Among the target residues this binder reaches, one arginine stands out: it is the only positively charged side chain in a patch made mostly of hydrophobic, small and polar residues. It lies on a strand beside a greasy hollow lined by valine, leucine and phenylalanine, so the site offers both a charge to answer and a pocket to fill. The target is the Peptidase A2 domain-containing protein from Planctopirus, and the binder is a nanobody. Nothing here was tested at the bench: the structures are computed models, and each mutation was judged by how a structure prediction model rated the resulting interface.

Target sequence: MKGYINDRLEPVLPVYLLGNDDRSLRVEAIIDTGCTTYLVLDHGVIQELGLSPIGTGQYLTADGSLAIGDIFQVDVVTEFGRATVEAYGGGTTTLIGMALLAGFSLRMNIFAGGEVVLEALEDI

Starting nanobody: QVQLQESGGGLVQPGGSLRLSCAASGLTFSIYSFGWFRQAPGKEREFVAMIERVGGSTDYADSVKGRFTISRDNGKNTVYLQMDSLKPEDTAVYYCAAGWGWSRSAYSTGNGDSWGQGTQVTVSS

Modelled complex:
């Protein structure tokens, strides 16, 4: 999977999300290595995909604080297929957490327009 | 061309044990979570057990906790379900499923990329 470093030096990974009623959305998600969940969805994405909460929960953010939010089920489509994950709702930015990237190597050229590369690791 | 092949089903007496195997090919095994599901005649498919990819965290349906154990062998690209203290209520076709990124709270909805053809388990006196 390939992404890029944006003008704010954030690592962007474009992903396709599937919601209810065959809804789909391409999202410029930000990789957040300080977040240990699968995915955090911004409110606009939740509404466009027609997602309904499946519960509430807590997760750790990069600063070690607990965030509380609704939990949603969403499908992520990549070259590795469709992944069904839980996502926390909240905020204004869709974030990719470390749980979604488990088993991958992450390489970044950290300058605006730099490459972000994710490669699946064998035999871990 | 992901393929999942279940084996190890059969007929067993109540209180007996079986070990199911799921051989996986055509995927990078280490990045996939795996689950076992079952379907009895005339019933909907139900979740049995799952094992997350990295770290190997597991979860179980309440009806099988303490009796069933899911495991994975990354070196053999195989997932196992050890089924102990079997009951007539465990009679079903058991399916292996694979999904990258399956989360613990999402596994009960059972959407995976790939499914096996199933193996019959019959618990009868």
């Amino acid at each position: 999977m390939k992404g890029y470093i944006n003008d704010r030096l954030e690592p962007v990974l474009p992903v396709y999300l599937l919601g209810n009623d065959d809804r789909s959305l391409r999202v410029e998600a930000i990789i957040d290595t300080g977040c240990t969940t699968y995915l955090v969805l911004d409110h606009g994405v939740i509404q466009e995909l027609g997602l309904s909460p499946i519960g509430t929960g807590q997760y750790l953010t990069a600063d070690g604080s607990l965030a509380i939010g609704d939990i949603f089920q969403v499908d992520v489509v990549t070259e590795f297929g469709r992944a069904t994950v839980e996502a926390y709702g909240g905020g204004t930015t869709t974030l990719i957490g470390m749980a979604l990237l488990a088993g991958f190597s992450l390489r970044m050229n950290i300058f605006a327009g730099g490459e972000v590369v994710l490669e699946a690791l064998e035999d871990i | 061309q992901v393929q999942l092949q279940e084996s190890g089903g059969g007929l067993v007496q109540p209180g007996g044990s079986l070990r199911l195997s799921c051989a996986a090919s055509g995927l990078t095994f280490s990045i996939y979570s795996f689950g076992w599901f079952r379907q009895a005649p005339g019933k909907e498919r139900e979740f049995v057990a799952m094992i997350e990819r990295v770290g190997g965290s597991t979860d179980y349906a309440d009806s099988v906790k303490g009796r069933f154990t899911i495991s994975r062998d990354n070196g053999k690209n195989t997932v196992y379900l050890q089924m102990d203290s079997l009951k007539p209520e465990d009679t079903a076709v058991y399916y292996c499923a694979a999904g990258w990124g399956w989360s613990r709270s999402a596994y009960s909805t059972g959407n995976g990329d790939s499914w096996g053809q199933g193996t019959q388990v019959t618990v009868s006196s």

Residues are numbered sequentially along each chain as shown. The arginine is target Arg82. In the starting model, the nanobody's third loop (CDR3) ran along the strand from Arg82 to Glu86 and placed binder Trp100 in the hollow, while CDR1 and CDR2 held the rim near target Leu100, Ala120 and Ile124. Each candidate below was built on the best design so far, called the template.

### Candidate 1: position 100

The mutation was tryptophan 100 to phenylalanine, in CDR3. Trp100 filled the hollow, touching target Val76, Thr78, Phe80, Ala83, Leu100 and Phe104. The change was predicted to be tolerated, with computed binding essentially level, and the template stayed as it was. Phe100 kept only Ala83 and Leu100, while binder Ser103 exchanged its bond to the backbone of Glu86 for one to that residue's side chain. Phenylalanine is smaller but still aromatic and hydrophobic, which probably explains why so little was lost.

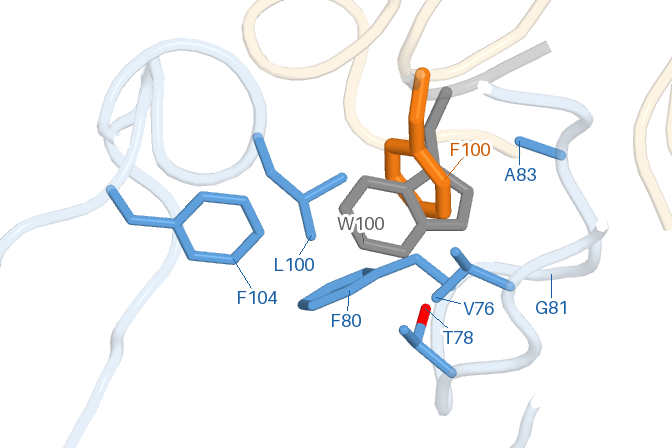
Close-up of tryptophan 100 to phenylalanine, with the old side chain in gray, the new one in orange and target residues, including Val76, Phe80, Leu100 and Phe104, in blue. Dashes in these pictures mark polar contacts in a single prediction; only those that persist from model to model count as bonds in the text.

### Candidate 2: positions 52, 54, 101 and 113

Four mutations came together: glutamate 52 to asparagine, valine 54 to methionine, glycine 101 to arginine and aspartate 113 to tryptophan. Glu52 made slight contact with target Tyr38, and Val54 rested against Ala102 and Ile124. Gly101 lay close to the strand around Thr84, and the Asp113 side chain hydrogen-bonded to the backbone of Arg82. The candidate underperformed the template in silico and was set aside. The model gave no dependable placement, so new contacts cannot be described. Crowding by the much larger residues at 101 and 113 is one possible cause, but the four effects cannot be separated.

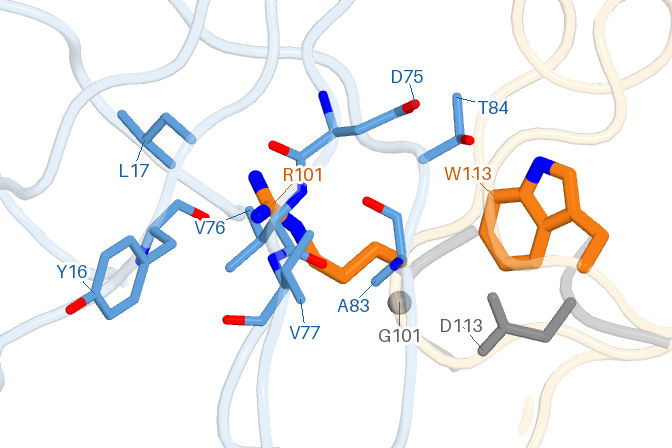
Close-up of glycine 101 to arginine and aspartate 113 to tryptophan, the variant laid onto the earlier design's pose, with target residues including Asp75, Val76, Ala83 and Thr84.

### Candidate 3: position 53

Arginine 53 to lysine was a single mutation in CDR2. The Arg53 side chain hydrogen-bonded to the backbone of target Ala99 and Leu100 and lay against Leu100 and Ala102. Lysine was predicted to be advantageous, and it entered the template. Lys53 bonded to the backbone of Leu100 and Ala102, and neighboring Glu52 gained a hydrogen bond to Tyr38, although Val54 lost its contact with Ala102. Lysine preserves the positive charge and the hydrogen bonding, which may be why the site accepts it; the contacts do not clearly show why it surpassed arginine.

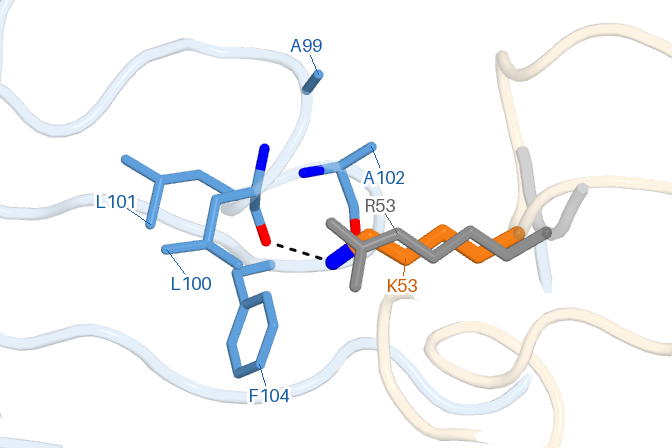
Close-up of arginine 53 to lysine, with target Ala99, Leu100, Leu101, Ala102 and Phe104.

### Candidate 4: positions 99 and 109

Glycine 99 to glutamate was paired with threonine 109 to arginine, both in CDR3. Gly99 had no lasting contact with the target, and Thr109 only grazed Gln73. Computed binding went up, and both mutations were carried forward. Glu99 lay against Arg82 and hydrogen-bonded to both the side chain and the backbone of Thr84, while Arg109 settled against Gln73. Binder residues 100 and 101 also gained backbone-to-backbone bonds with Arg82 and Thr84. A negative charge beside Arg82 is a plausible source of the gain, though the share owed to Arg109 is unknown.

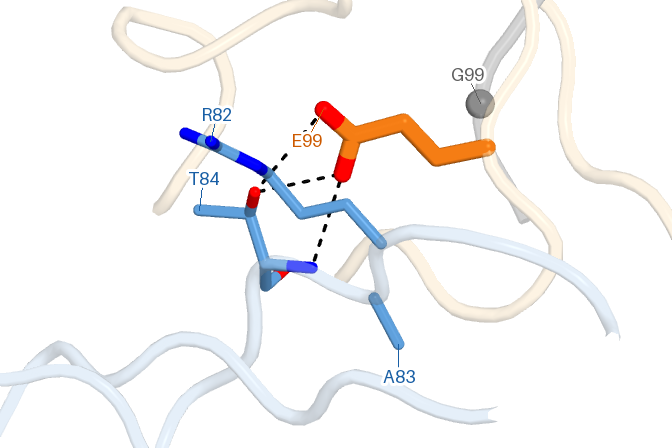
Close-up of glycine 99 to glutamate, with target Arg82, Ala83 and Thr84.

### Candidate 5: positions 32 and 111

Tyrosine 32 to leucine, in CDR1, was combined with asparagine 111 to lysine, in CDR3. The Tyr32 side chain hydrogen-bonded to the backbone of target Phe80; Asn111 had no lasting contact in this template. The pair outperformed the template in silico, and both mutations were kept. Yet Leu32 touched nothing consistently, and Lys111 came only lightly near Arg82, a residue of like charge. The contacts therefore do not explain the improvement.

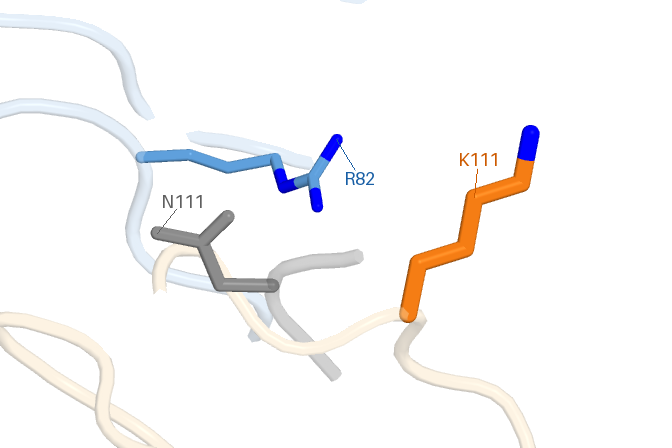
Close-up of asparagine 111 to lysine, the old binder laid onto the new pose, with target Arg82.

### Candidate 6: positions 101 and 110

Two CDR3 glycines, 101 and 110, were each changed to methionine. Gly101 paired backbone-to-backbone with target Thr84, and Gly110 sat loosely near Gln73 and Thr84. The combination was predicted to be severely damaging, and the template was unchanged. No trustworthy arrangement of the complex emerged, so there are no new contacts to compare. Methionine's bulk at 101, so close to the target strand, may have been the obstacle, but position 110 could equally have contributed.

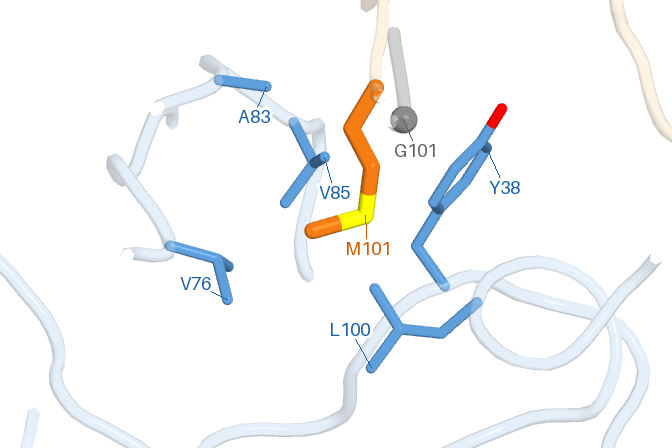
Close-up of glycine 101 to methionine, with target Tyr38, Val76, Ala83, Val85 and Leu100.

### Candidate 7: positions 99, 100, 102 and 110

This candidate joined glutamate 99 to glycine, tryptophan 100 to tyrosine, tryptophan 102 to leucine and glycine 110 to tyrosine. Glu99 formed a salt bridge with target Arg82 and hydrogen bonds to Thr84. Trp100 filled the hollow and bonded to the backbone of Gly81, Trp102 covered Thr84, and Gly110 made only marginal contact. Computed binding went down sharply, and none of the four was retained. The nanobody shifted, loosening CDR1 contacts at Ala120, Ile124 and Gly103. Tyr100 bonded to Thr78 and the backbone of Gly81 but no longer touched Leu100 or Phe104, and Tyr110 reached Gln73 and Thr84. Losing the charge opposite Arg82 probably hurt, though four simultaneous changes prevent any firm assignment.

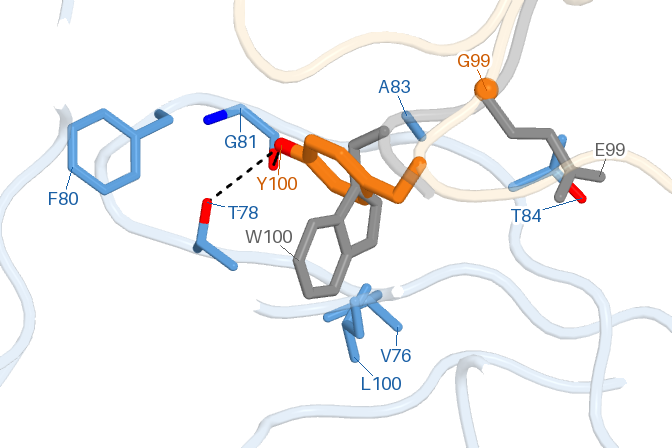
Close-up of tryptophan 100 to tyrosine and glutamate 99 to glycine, the old binder laid onto the new pose, with target residues including Val76, Thr78, Ala83, Thr84 and Leu100.

### Candidate 8: position 101

Here glycine 101 to alanine was tested alone. Gly101 contributed its backbone-to-backbone hydrogen bond with target Thr84. Predicted affinity was practically unchanged, so the mutation was tolerated but not adopted. Ala101 kept the bond and added a contact with Tyr38. Alanine's side chain is probably small enough to fit without disturbing the backbone.

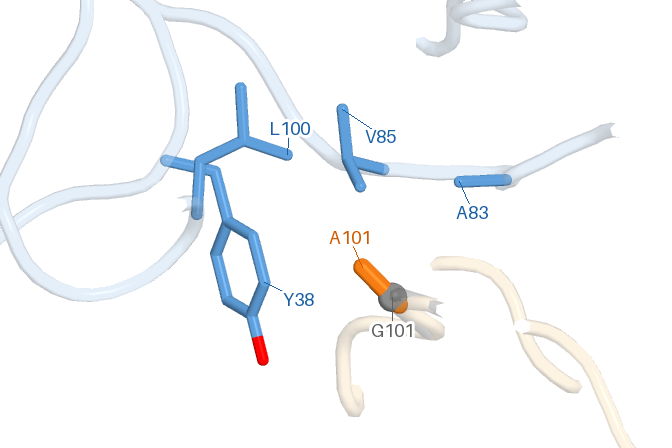
Close-up of glycine 101 to alanine, with target Tyr38, Ala83, Val85 and Leu100.

### Candidate 9: positions 103 and 112

Serine 103 to aspartate accompanied glycine 112 to lysine. Ser103 touched target Tyr38 and Val85, paired through its backbone with Thr84, and used its side chain to hydrogen-bond to the backbone of Glu86. The backbone of Gly112 bonded to the Arg82 side chain. The pair was expected to reduce affinity greatly and was rejected. Asp103 still touched Tyr38 and Val85 but lost both hydrogen bonds, and Lys112 found no lasting contact. Repulsion between Asp103 and the like-charged Glu86 is a likely factor, with the contribution of Lys112 unresolved.

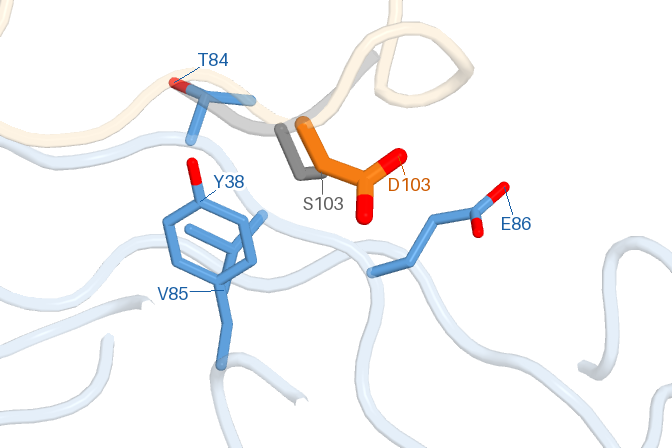
Close-up of serine 103 to aspartate, with target Tyr38, Thr84, Val85 and Glu86.

### Candidate 10: positions 99 and 110

Glutamate 99 to serine was tried with glycine 110 to asparagine. Glu99 held its salt bridge with target Arg82 and its bonds to Thr84, while Gly110 lay loosely near Gln73 and Thr84. The candidate underperformed in silico, and the template was retained. Ser99 kept a single hydrogen bond, to the backbone of Arg82; Asn110 had no lasting contact, and Asp113 lost its own bond to the Arg82 backbone. Serine carries no charge to answer the arginine, which may account for part of the decline.

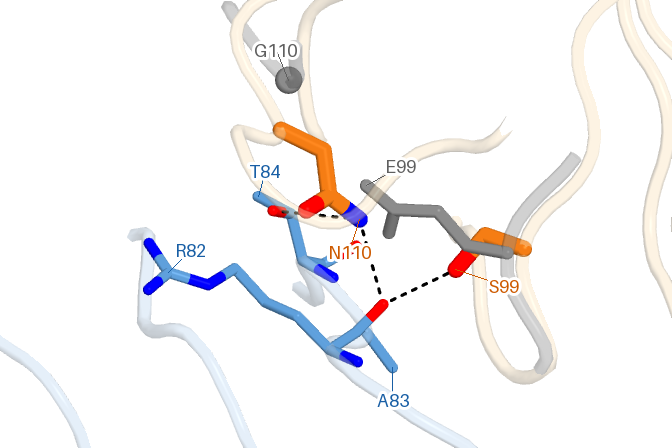
Close-up of glutamate 99 to serine and glycine 110 to asparagine, with target Arg82, Ala83 and Thr84.

### Candidate 11: positions 52 and 103

The mutations were glutamate 52 to lysine and serine 103 to histidine. Glu52 hydrogen-bonded to target Tyr38, and Ser103 linked Thr84 and the backbone of Glu86 while touching Tyr38 and Val85. Together they were predicted to be highly damaging, and neither was adopted. The modelled complex was too uncertain for its contacts to be read. Histidine is considerably bulkier than serine and may not fit at 103, but the charge reversal at 52 could also be responsible.

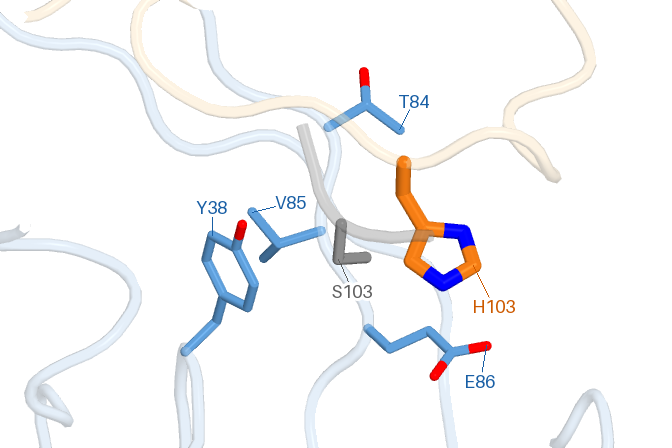
Close-up of serine 103 to histidine, with target Tyr38, Thr84, Val85 and Glu86.

### Candidate 12: positions 109 and 111

Arginine 109 and lysine 111 were both changed to aspartate. Arg109 lay against target Gln73, and Lys111 lightly approached Arg82. Computed binding fell steeply, leaving the template in place. Neither aspartate made lasting contact, and the losses spread to the backbone bond between Gly101 and Thr84 and to the contact of Ser105 with Glu86. Replacing two positive charges with negative ones, in a site that also contains Asp75 and Glu86, is a reasonable explanation for the pair, but not for either mutation alone.

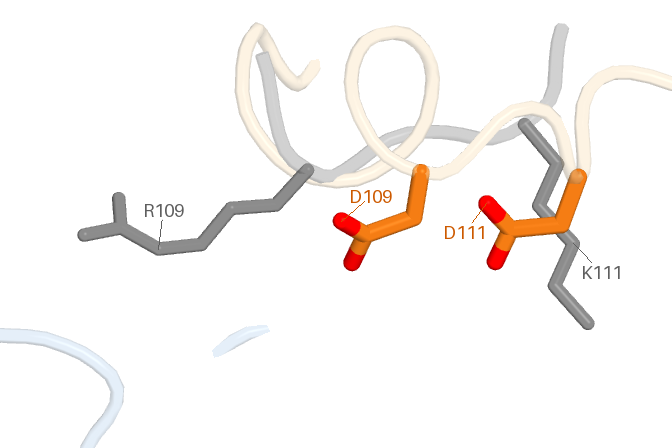
Close-up of arginine 109 to aspartate and lysine 111 to aspartate, the old binder laid onto the new pose, with no target residue close enough to be drawn.

### Candidate 13: positions 101 and 103

Glycine 101 to threonine was joined by serine 103 to proline. Both original residues paired backbone-to-backbone with target Thr84, and the Ser103 side chain also bonded to the backbone of Glu86. The pair was expected to reduce affinity severely, and the template did not change. No reliable interface was modelled. Proline lacks the backbone hydrogen that other residues can use in hydrogen bonding, which may have disrupted the pairing, although threonine at 101 may also have interfered.

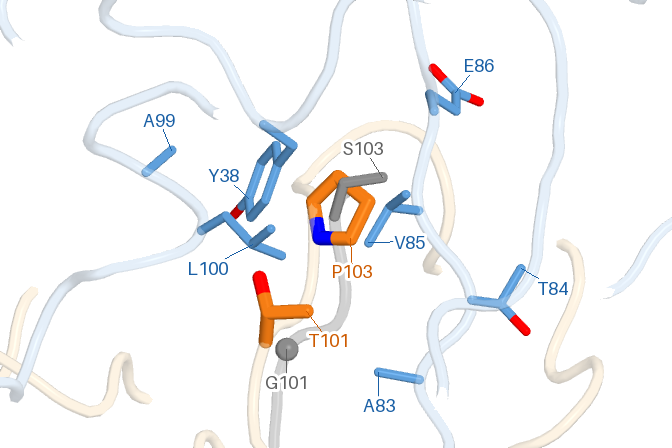
Close-up of serine 103 to proline and glycine 101 to threonine, with target residues including Tyr38, Thr84, Val85, Glu86 and Leu100.

### Candidate 14: positions 101, 105, 110 and 113

Four CDR3 mutations were combined: glycine 101 to alanine, serine 105 to glycine, glycine 110 to phenylalanine and aspartate 113 to glutamate. Gly101 paired with target Thr84, Ser105 hydrogen-bonded to Glu86, Gly110 made slight contact with Gln73 and Thr84, and Asp113 bonded to the backbone of Arg82. The set outperformed the template in silico and became the new one. Ala101 and Glu113 preserved the earlier bonds, Phe110 covered Thr84, and the backbone of Gly105 bonded to Gln73. Ser108 also bonded to Gln73, and Arg109 to the backbone of Leu18. This added hydrogen bonding may underlie the gain; alanine 101 had been neutral alone, and the other three were not isolated.

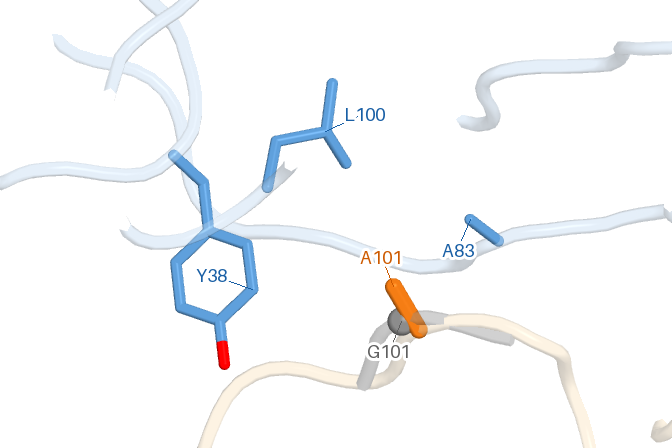
Close-up of glycine 101 to alanine, with target Tyr38, Ala83 and Leu100.

### Candidate 15: positions 31 and 113

Isoleucine 31 to valine, in CDR1, was paired with glutamate 113 to glycine. Ile31 nestled among target Phe80, Gly103, Phe104 and Ala120, and Glu113 bonded to the backbone of Arg82 while touching Gly81. The pair was predicted to be strongly damaging and was discarded. Val31 lost Phe80, and Gly113 had no lasting contact. Glycine has no side chain with which to replace the bond made by Glu113, a probable contributor, but the share due to valine is unknown.

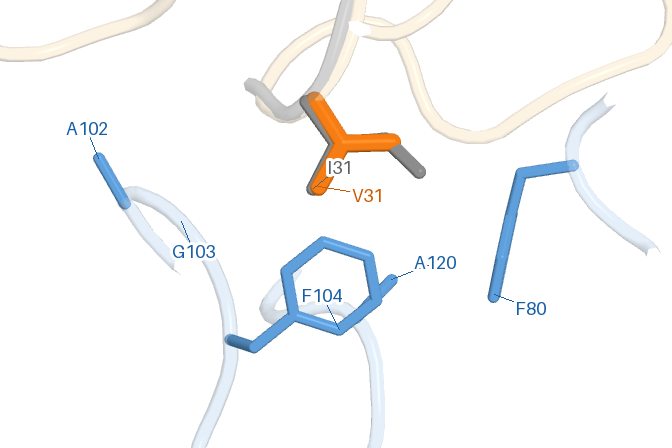
Close-up of isoleucine 31 to valine, with target Phe80, Ala102, Gly103, Phe104 and Ala120.

### Candidate 16: positions 32 and 108

Leucine 32 was returned to tyrosine, and serine 108 was changed to threonine. Leu32 had no lasting contact, whereas Ser108 hydrogen-bonded to target Gln73 through both backbone and side chain. Computed binding was effectively unmoved, and the template stood. Tyr32 recovered its bond to the backbone of Phe80, while Thr108 merely brushed Gln73. A hydrogen bond gained in one place and others lost elsewhere may have cancelled out.

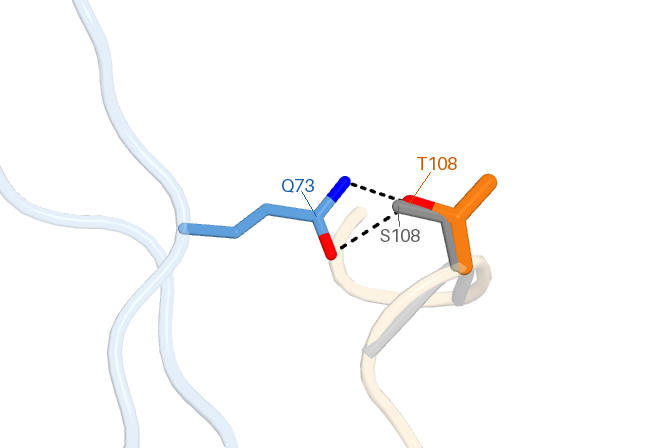
Close-up of serine 108 to threonine, with target Gln73.

### Candidate 17: positions 28 and 31

Threonine 28 to tyrosine was combined with isoleucine 31 to valine, both in CDR1. Thr28 touched target Ala120 and Glu122, and Ile31 occupied its place among Phe80, Gly103, Phe104 and Ala120. Predicted affinity dropped heavily, and the template was kept. Tyr28 gained Phe80 and a backbone bond to Glu122, but Val31 lost Phe104, and bonds from Asn74, Ser108 and Arg109 disappeared. Valine's smaller side chain may fill the hydrophobic rim less well, though the bulk of tyrosine 28 could also have disturbed the fit.

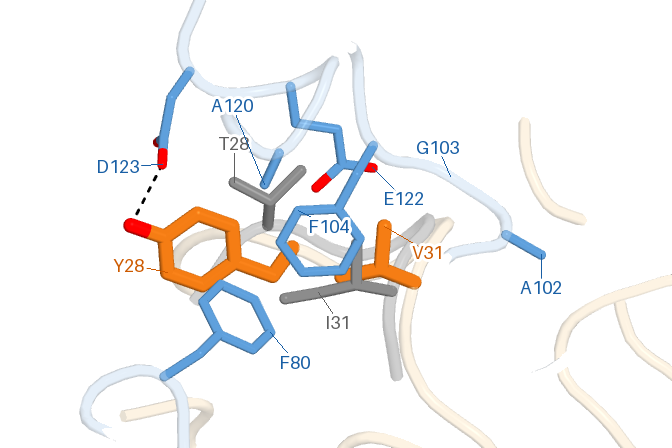
Close-up of isoleucine 31 to valine and threonine 28 to tyrosine, with target residues including Phe80, Gly103, Phe104, Ala120 and Glu122.

### The best design and what the site favors

The best design was candidate 14, which was rated far above the starting nanobody in silico. It carries Leu32, Lys53, Glu99, Ala101, Gly105, Phe110, Arg109, Lys111 and Glu113.

Final nanobody: QVQLQESGGGLVQPGGSLRLSCAASGLTFSILSFGWFRQAPGKEREFVAMIEKVGGSTDYADSVKGRFTISRDNGKNTVYLQMDSLKPEDTAVYYCAAEWAWSRGAYSRFKGESWGQGTQVTVSS

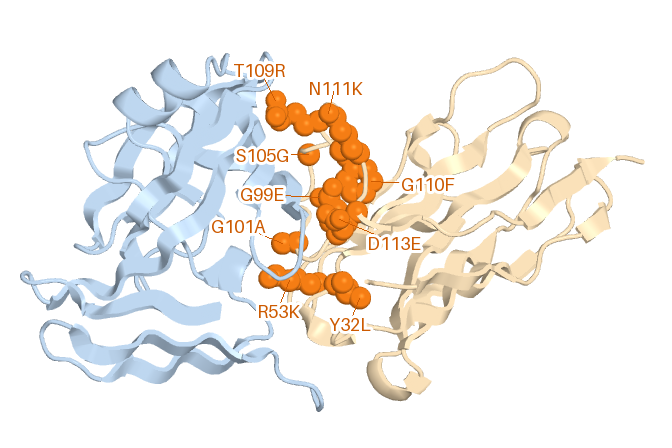
The whole final complex, with the target in pale blue, the binder in pale orange and the side chains that differ from the start as orange spheres.

The predictions favor a binder that fills the hollow and answers Arg82. At binder position 100, a large aromatic side chain suits the pocket formed by target Phe80, Ala83, Leu100 and Phe104; tryptophan was kept, and phenylalanine alone was nearly equivalent. Position 99 favors glutamate beside Arg82 and Thr84, since both candidates that removed it fared worse, albeit with other changes present. Position 113 appears to want an acidic side chain that can bond to the backbone of Arg82.

Along the strand, position 101 should stay small. Alanine was tolerated alone, whereas every candidate with a larger residue there declined, always in company with other mutations. Serine is the safest choice at 103, where aspartate, histidine and proline all appeared in failed combinations. At the rim, position 53 favors lysine over arginine, the clearest single-mutation gain, and isoleucine 31 is best left alone, as valine featured in two large declines.

Other lessons are looser. Positive charge at 109 and 111 seems preferable to negative, but the two were reversed only together. Position 32 accepted leucine or tyrosine without a clear preference. Phenylalanine at 110 belonged to a successful set, but its own contribution is unknown. Above all, the predictions advise against bulk where the loop runs close to the strand, against negative charge near target Glu86, and against giving up the acidic partner of Arg82.